Designing a minibinder against a Lachnospiraceae phosphoesterase

A binder for this site on a Lachnospiraceae phosphoesterase has to deal with mixed chemistry. The edge of a beta sheet offers backbone hydrogen bonds, nearby leucines and valines present a greasy surface, and charged side chains lie among them. Any polar group that gives up water on binding needs a new partner in return.

The target sequence: MKKILVLSDSHGEVDAMVQAVHLENPDMVIHLGDCMRDATRLKQQCPEIVLEQVPGNCDLSMDVCTRVLLVSGMPIMICHGHEYGVKMGLLGLRLKAEELGVKAVLFGHTHRVFYEDLNGIIYLNPGSIGSPPYEISPSYGILTVDGQNEKIRYDVKYLEDVVC

The starting binder, 75 residues long: QKKKLKKKTFKRILYVLRRIIRYMIRRGQRKMVITIEEDDYEELKEDLDDEAFEELLRIFKQNGIRIRVFSDKNQ

Modelled complex:
């Protein structure tokens, strides 16, 4: 069973990510972009973490491609979300996920927490760990991948609620 | 315990890779990055003979699939 910390849209707030890592003690950290530099700084402060990151729209990456993680053989699509126009709706993202046969899709960009389980595919936006909407606490996601039972579970936590 | 999990993971990885290859061919997609845990990658390599593994890598390259391996030892 693997515990994955899902972070997005950190916008320079590395301390919040370090705090989330210490609170959750995950097997793996995924940073969904905006900005990759923040994830690099997180790795520098927490060198023991297993880190995967994708470029956001601020990262000027030329690598616009489909990304799939295999965690205990469970396929998880990851992206920042700007590539699929997620601010305009999720249709494009859902069509791609269904065709690929992934079990989960992780995305960011909107700075808004979102989740749904549709046709056996989990869609999760952890919200923003660094630049949440007005009066919203910084947030992050958790995925628990149970490869033995072929199940993925998810949760979203708000940093204020965890550290209180 | 580890052997049982490795066998199950190997079969799942092969199933997922076949599905992805079919998608790439059907849609004409030429760019995909697949990231695999180091232990799972080594399991795949161990369970295929060297010739079969190299053929798998050749098929990925021909279809625009790049394999990355998670590493917690990049320090």
């Amino acid at each position: 069973m693997k515990k994955i910390l899902v972070l997005s849209d950190s916008h320079g707030e590395v301390d919040a990510m370090v705090q989330a890592v210490h609170l959750e003690n995950p097997d793996m950290v995924i940073h969904l972009g905006d900005c990759m530099r923040d994830a690099t700084r997180l790795k520098q402060q927490c060198p023991e973490i297993v880190l995967e990151q994708v470029p956001g729209n601020c990262d000027l990456s030329m690598d616009v491609c489909t990304r799939v993680l295999l965690v205990s053989g469970m396929p998880i699509m990851i992206c920042h979300g700007h590539e699929y126009g997620v601010k305009m709706g999720l249709l494009g993202l859902r069509l791609k996920a269904e065709e690929l046969g992934v079990k989960a899709v992780l995305f960011g960009h909107t700075h808004r927490v979102f989740y749904e389980d549709l046709n056996g595919i989990i869609y999760l936006n952890p919200g923003s760990i660094g630049s949440p909407p007005y009066e919203i606490s910084p947030s992050y996601g958790i995925l628990t991948v149970d490869g033995q039972n072929e199940k993925i579970r998810y949760d979203v936590k708000y940093l204020e609620d965890v550290v209180c | 315990q580890k052997k049982k999990l490795k066998k199950k993971t190997f079969k799942r990885i092969l199933y997922v890779l076949r599905r992805i290859i079919r998608y790439m061919i059907r849609r004409g997609q030429r760019k995909m990055v697949i990231t695999i845990e180091e232990d799972d990658y080594e399991e795949l390599k161990e369970d295929l003979d060297d010739e079969a593994f190299e053929e798998l890598l050749r098929i990925f390259k021909q279809n625009g699939i790049r394999i990355r391996v998670f590493s917690d030892k990049n320090q």

All structures and binding outcomes here are computed from models of the complex, and none is measured.

The binder lays its first strand along target residues T66 to L70, while its first helix runs from target Q148 to E99 and its second strand reaches target M28 and V50. Each step makes one or more substitutions in the template, meaning the best design so far.

What does F70L do in the binder's second strand, where phenylalanine rests against target M28 and V50? Predicted binding is improved, and this becomes the template. Leucine keeps those partners and adds target E52, which also gains a hydrogen bond from binder T35. The smaller side chain may let this region settle more comfortably.

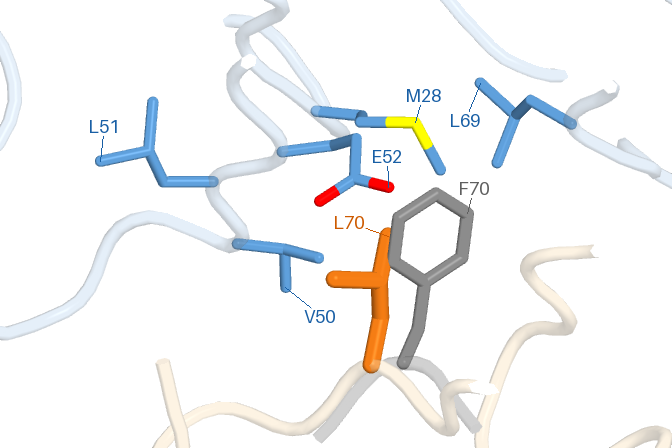
F70L near target M28, V50 and E52, with the old side chain in gray, the new one in orange and target residues in blue. Dashes in these pictures mark polar contacts in a single prediction; only those that persist from model to model count as bonds in the text.

How does T35R+E37S fare in the first strand? Binder T35 contacts target E52 and L69 and pairs its backbone with V68 and L70. Binder E37 forms a salt bridge with target K2, touches M28 and hydrogen-bonds to the S72 backbone. The design is predicted to bind far worse, and the template stays. No reliable pose emerges, so this step cannot show which substitution is responsible.

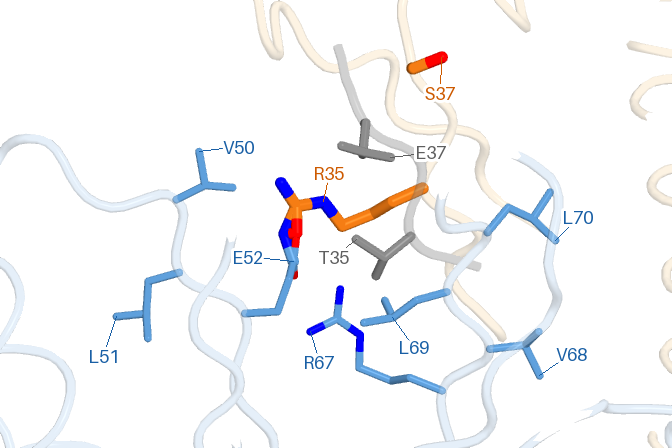
T35R+E37S with target E52 and the stretch from R67 to L70.

What about K31Y+L70M? Binder K31, in the first strand, forms a salt bridge with target D63, and binder L70 meets target M28, V50 and E52. The modelled interface deteriorates sharply, so neither is kept. Tyrosine contacts target V64 instead, methionine retains only M28, and binder V33 loses its backbone bond to target T66. Both strands appear to loosen, though either substitution could be the cause.

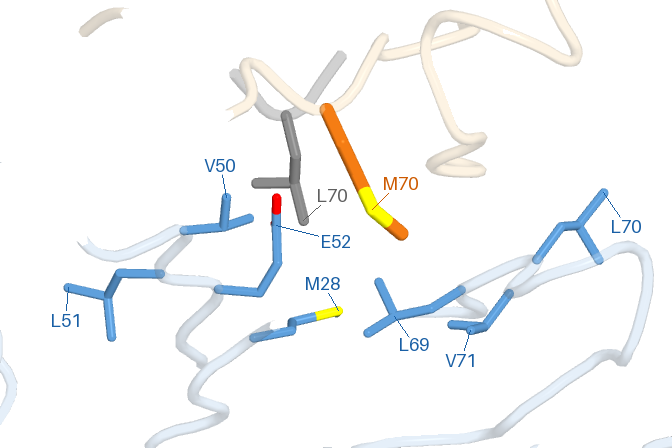
L70M beside target M28, V50 and E52.

What happens with Y23W, where the binder's helix sets a tyrosine against target E99 and L100? The predicted effect is strongly negative, and tyrosine stays. The complex cannot be modelled with confidence. Tryptophan may be too bulky here, but there are no contacts to confirm that.

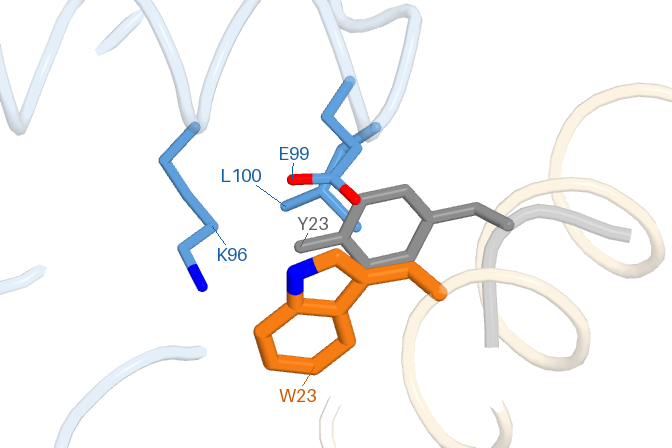
Y23W next to target K96, E99 and L100.

Does K31R alter the picture at the binder lysine that pairs with target D63? Predicted binding is essentially unchanged, and the template keeps lysine. Arginine preserves the salt bridge, and its backbone gains a hydrogen bond to target T66. Either positive side chain seems to serve.

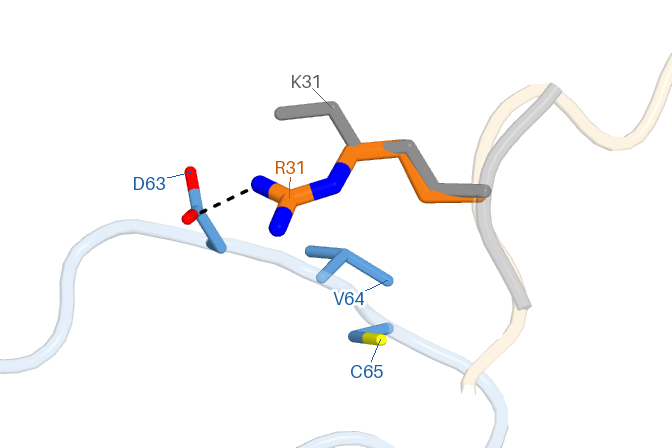
K31R alongside target D63, V64 and C65.

How does the binder respond to T35K, replacing the threonine that hydrogen-bonds to target E52 and touches L69? It ranks far worse in predicted binding and is set aside, with no trustworthy pose. Lysine could in principle pair with the glutamate, but it lacks threonine's beta branching, which favors strands and may matter more here.

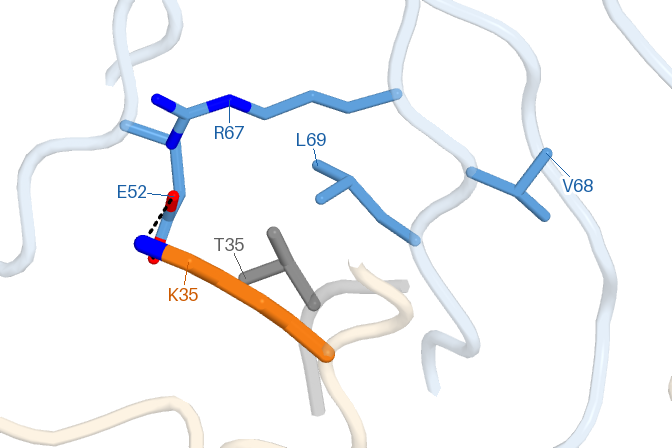
T35K near target E52, R67 and L69.

What comes of V16S+S71R? Binder V16 sits in the helix against target P75, while binder S71, in a loop, has no consistent partner. The modelled interface improves, and both substitutions enter the template. Serine stays against P75 and adds a hydrogen bond to the target G73 backbone, while arginine only grazes target V50. The new bond is a plausible explanation, but neither substitution is tested alone.

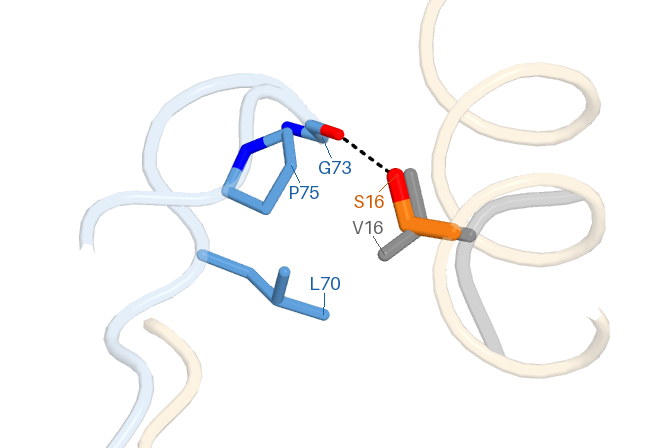
V16S with target L70, G73 and P75.

What is the effect of I34V, which shortens a first-strand binder residue lying against target L70? Predicted binding is reduced, so isoleucine remains. Valine still reaches that leucine, but binder K8 and R19 lose contacts with target Q148 and G101, respectively. The missing methyl group may leave looser packing that shifts the helix.

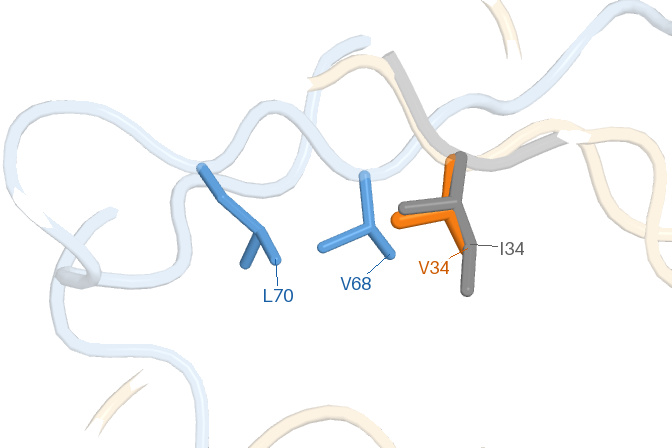
I34V beside target V68 and L70.

Where does S16G+R27K lead? In the helix, binder S16 bonds to the target G73 backbone and touches P75, and binder R27 forms a salt bridge with target E99. The pair is predicted to bind much worse and is dropped, yielding no dependable pose. Glycine removes the hydroxyl and tends to destabilize helices, which could explain this, although the lysine may contribute too.

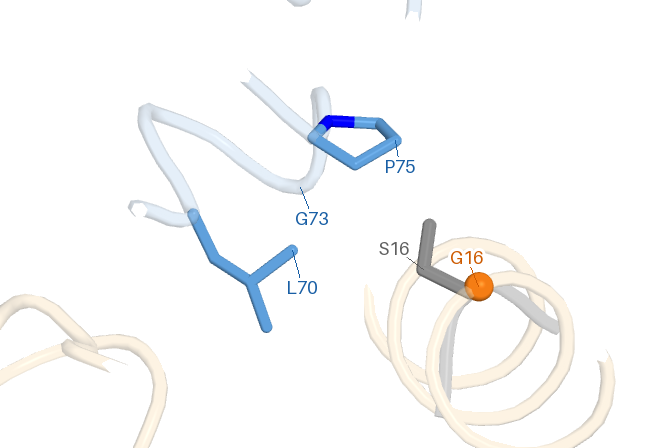
S16G near target L70, G73 and P75.

How about T9I, early in the helix, where the binder's threonine touches target S72? The predicted effect is positive, and the template takes on isoleucine. It keeps the S72 contact, and binder I13 now reaches target L70, although binder K8 loses its bond to the target Q148 backbone. Isoleucine suits a helix better than threonine does and may help seat this one.

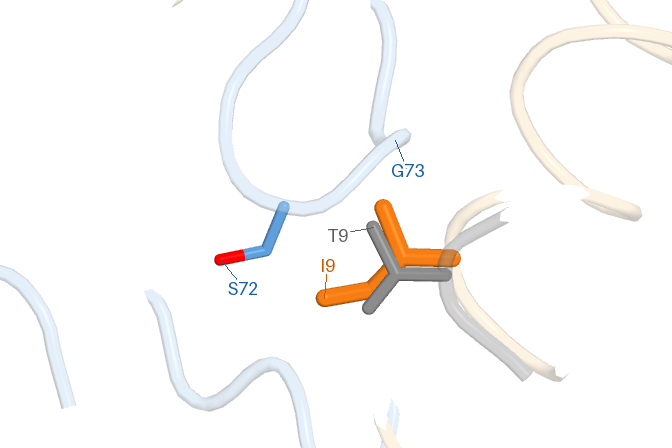
T9I against target S72 and G73.

Does L70F behave differently in this newer template, where the binder's leucine meets target M28, V50 and E52? The design is predicted to bind worse, and leucine is retained. Phenylalanine keeps M28 and V50 but gives up E52, and new polar contacts elsewhere do not compensate. This mirrors the first step, suggesting that leucine fits this patch better in both backgrounds.

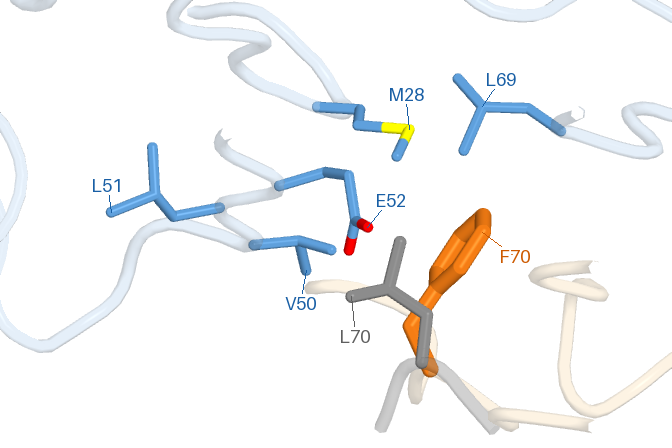
L70F among target M28, V50 and E52.

What follows from V33P? This first-strand binder valine touches target C65 and R67 and makes backbone hydrogen bonds with T66 and V68. Predicted binding is greatly reduced, leaving the template as it was. The bond to V68 survives, but the one to T66 disappears, and binder I34 loses target L70. Proline has no backbone NH to donate, so it probably breaks the strand pairing.

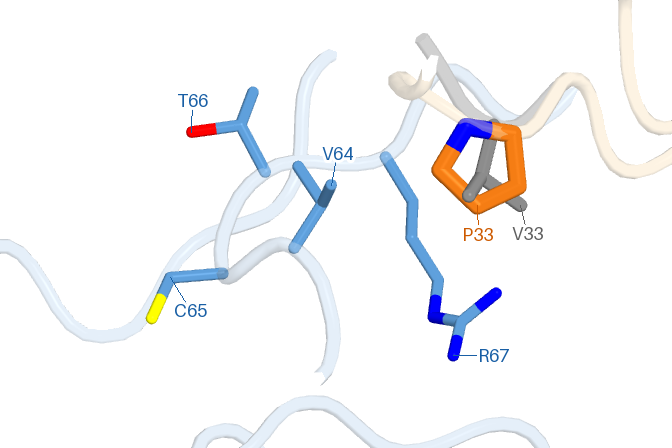
V33P along target V64, C65, T66 and R67.

What does E37F make of the position where the binder's glutamate engages target K2, M28 and the S72 backbone? Predicted binding stays about the same, and the substitution is not adopted. Phenylalanine gives up the salt bridge and hydrogen bond but lies against target K2, M28 and V71, while binder D40 picks up the S72 backbone. These gains apparently balance the losses.

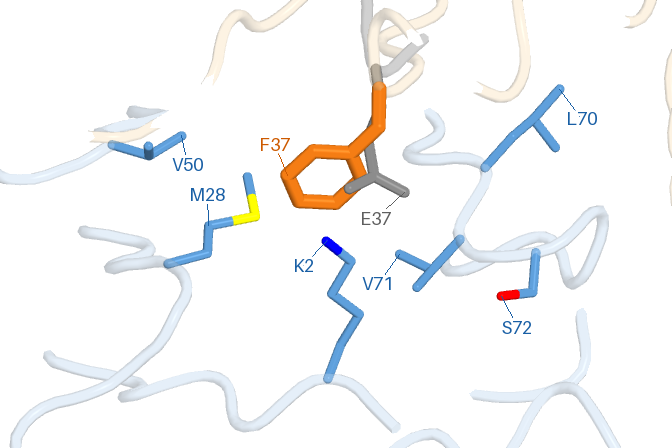
E37F with target K2, M28, V71 and S72.

How does the helix take S16K+R19N? Binder S16 contacts target G73 and P75, while binder R19 hydrogen-bonds to the target E98 backbone and lies along L100 and G101. The predicted effect is heavily negative, and both are discarded. No convincing pose is found. Lysine may crowd the loop and asparagine may be too short to reach E98, but their effects cannot be separated.

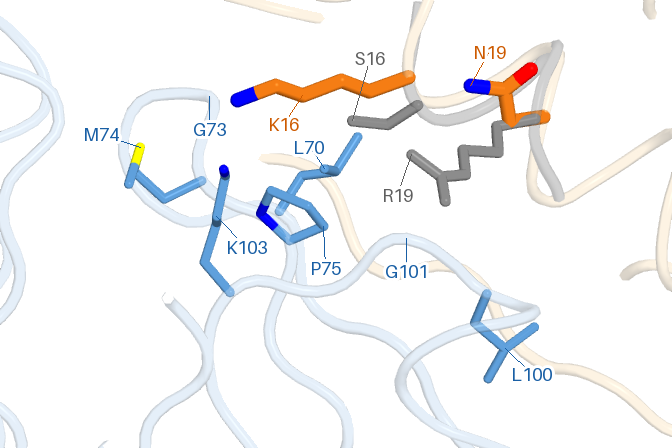
S16K+R19N near target G73, P75, L100 and G101.

What results from T35R+I36V? Binder T35 contacts target E52 and L69, while its strand neighbor I36 only brushes target L70. The modelled interface deteriorates severely, and the template stands. Arginine forms a salt bridge with E52 but also comes near positively charged target R67, and valine contacts target L70. Binder V33 loses its backbone bond to target T66, hinting at strained pairing, though valine's share is unknown.

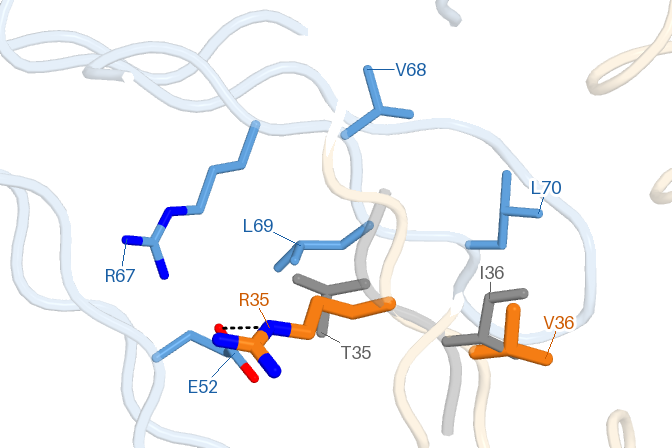
T35R+I36V beside target E52, R67, L69 and L70.

Does K73R matter, at a binder loop lysine that makes only glancing contact with target V50? Predicted binding hardly moves, so lysine stays. Arginine ends up near the like charge of target K43 and gains no favorable contact. The position seems peripheral.

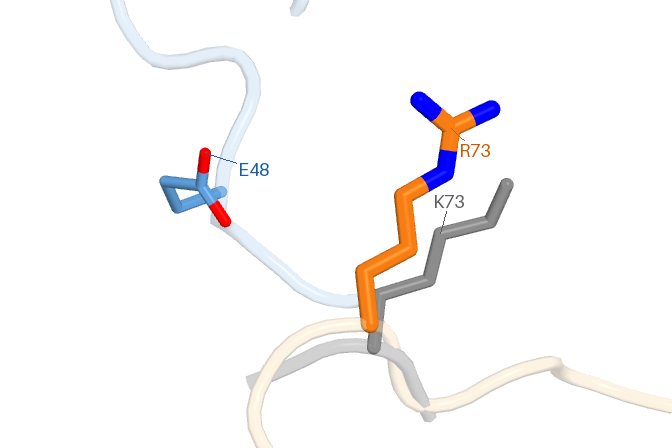
K73R shown with target E48.

What does T35R do alone, in place of the binder threonine that meets target E52 and L69? It is predicted to bind far worse and is not kept. Arginine preserves the backbone bonds and forms a salt bridge with E52, while binder I20 and E37 lose target V68 and M28, respectively. Those contacts do not fully explain so large a drop. Every long, positive replacement here fares poorly, which suggests a need for threonine's compact, branched shape.

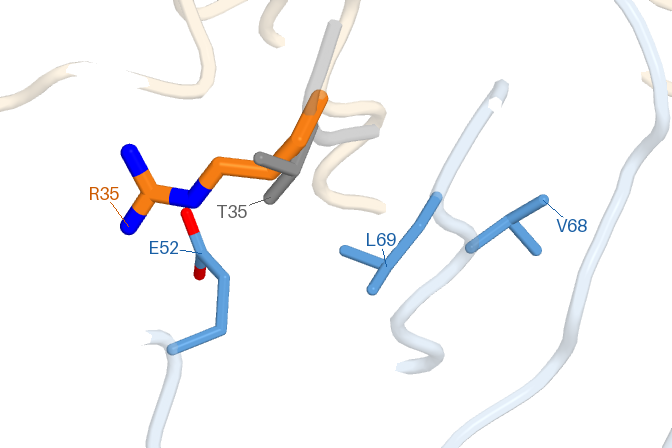
T35R near target E52, V68 and L69.

The best design overall carries T9I+V16S+S71R+F70L. It is predicted to bind far better than the starting binder, and its interface is modelled with confidence.

Its sequence: QKKKLKKKIFKRILYSLRRIIRYMIRRGQRKMVITIEEDDYEELKEDLDDEAFEELLRIFKQNGIRIRVLRDKNQ

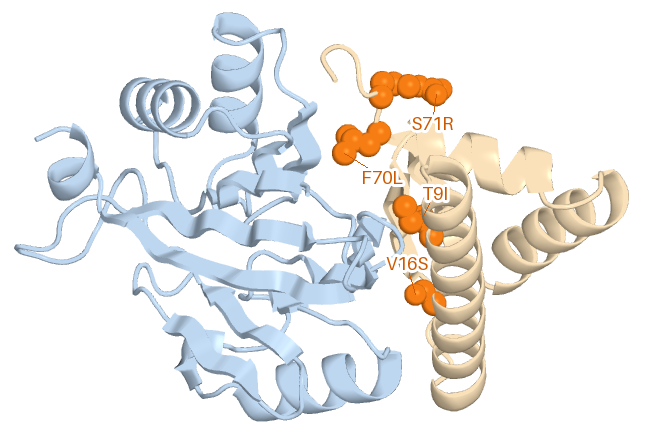
The final complex, with the target in pale blue, the binder in pale orange and side chains that differ from the start as orange spheres.

The predictions favor a binder whose first strand pairs without interruption along target T66 to L70. That means a backbone NH at binder position 33, as valine supplies, isoleucine over valine at 34, and threonine at 35 to meet target E52 and L69. In the second strand, leucine at binder position 70 suits target M28, V50 and E52 better than phenylalanine.

Along the binder's helix, the models favor isoleucine at 9 against target S72 and tyrosine at 23 against K96, E99 and L100. Serine at 16 supplies a small hydrogen-bond donor for the target G73 backbone, although its predicted benefit is seen only together with S71R. Binder arginines 12, 19 and 27 engage target E150, the E98 backbone and E99, respectively, but none is tested alone. There is more freedom at binder positions 31 and 73, which accept lysine or arginine, and at 37, which accepts glutamate or phenylalanine.

The predictions argue against proline at binder position 33, tryptophan at 23, and lysine or arginine at 35, however inviting the nearby glutamate looks. Glycine or lysine at 16 and methionine at 70 are also suspect, though each appears only alongside another substitution.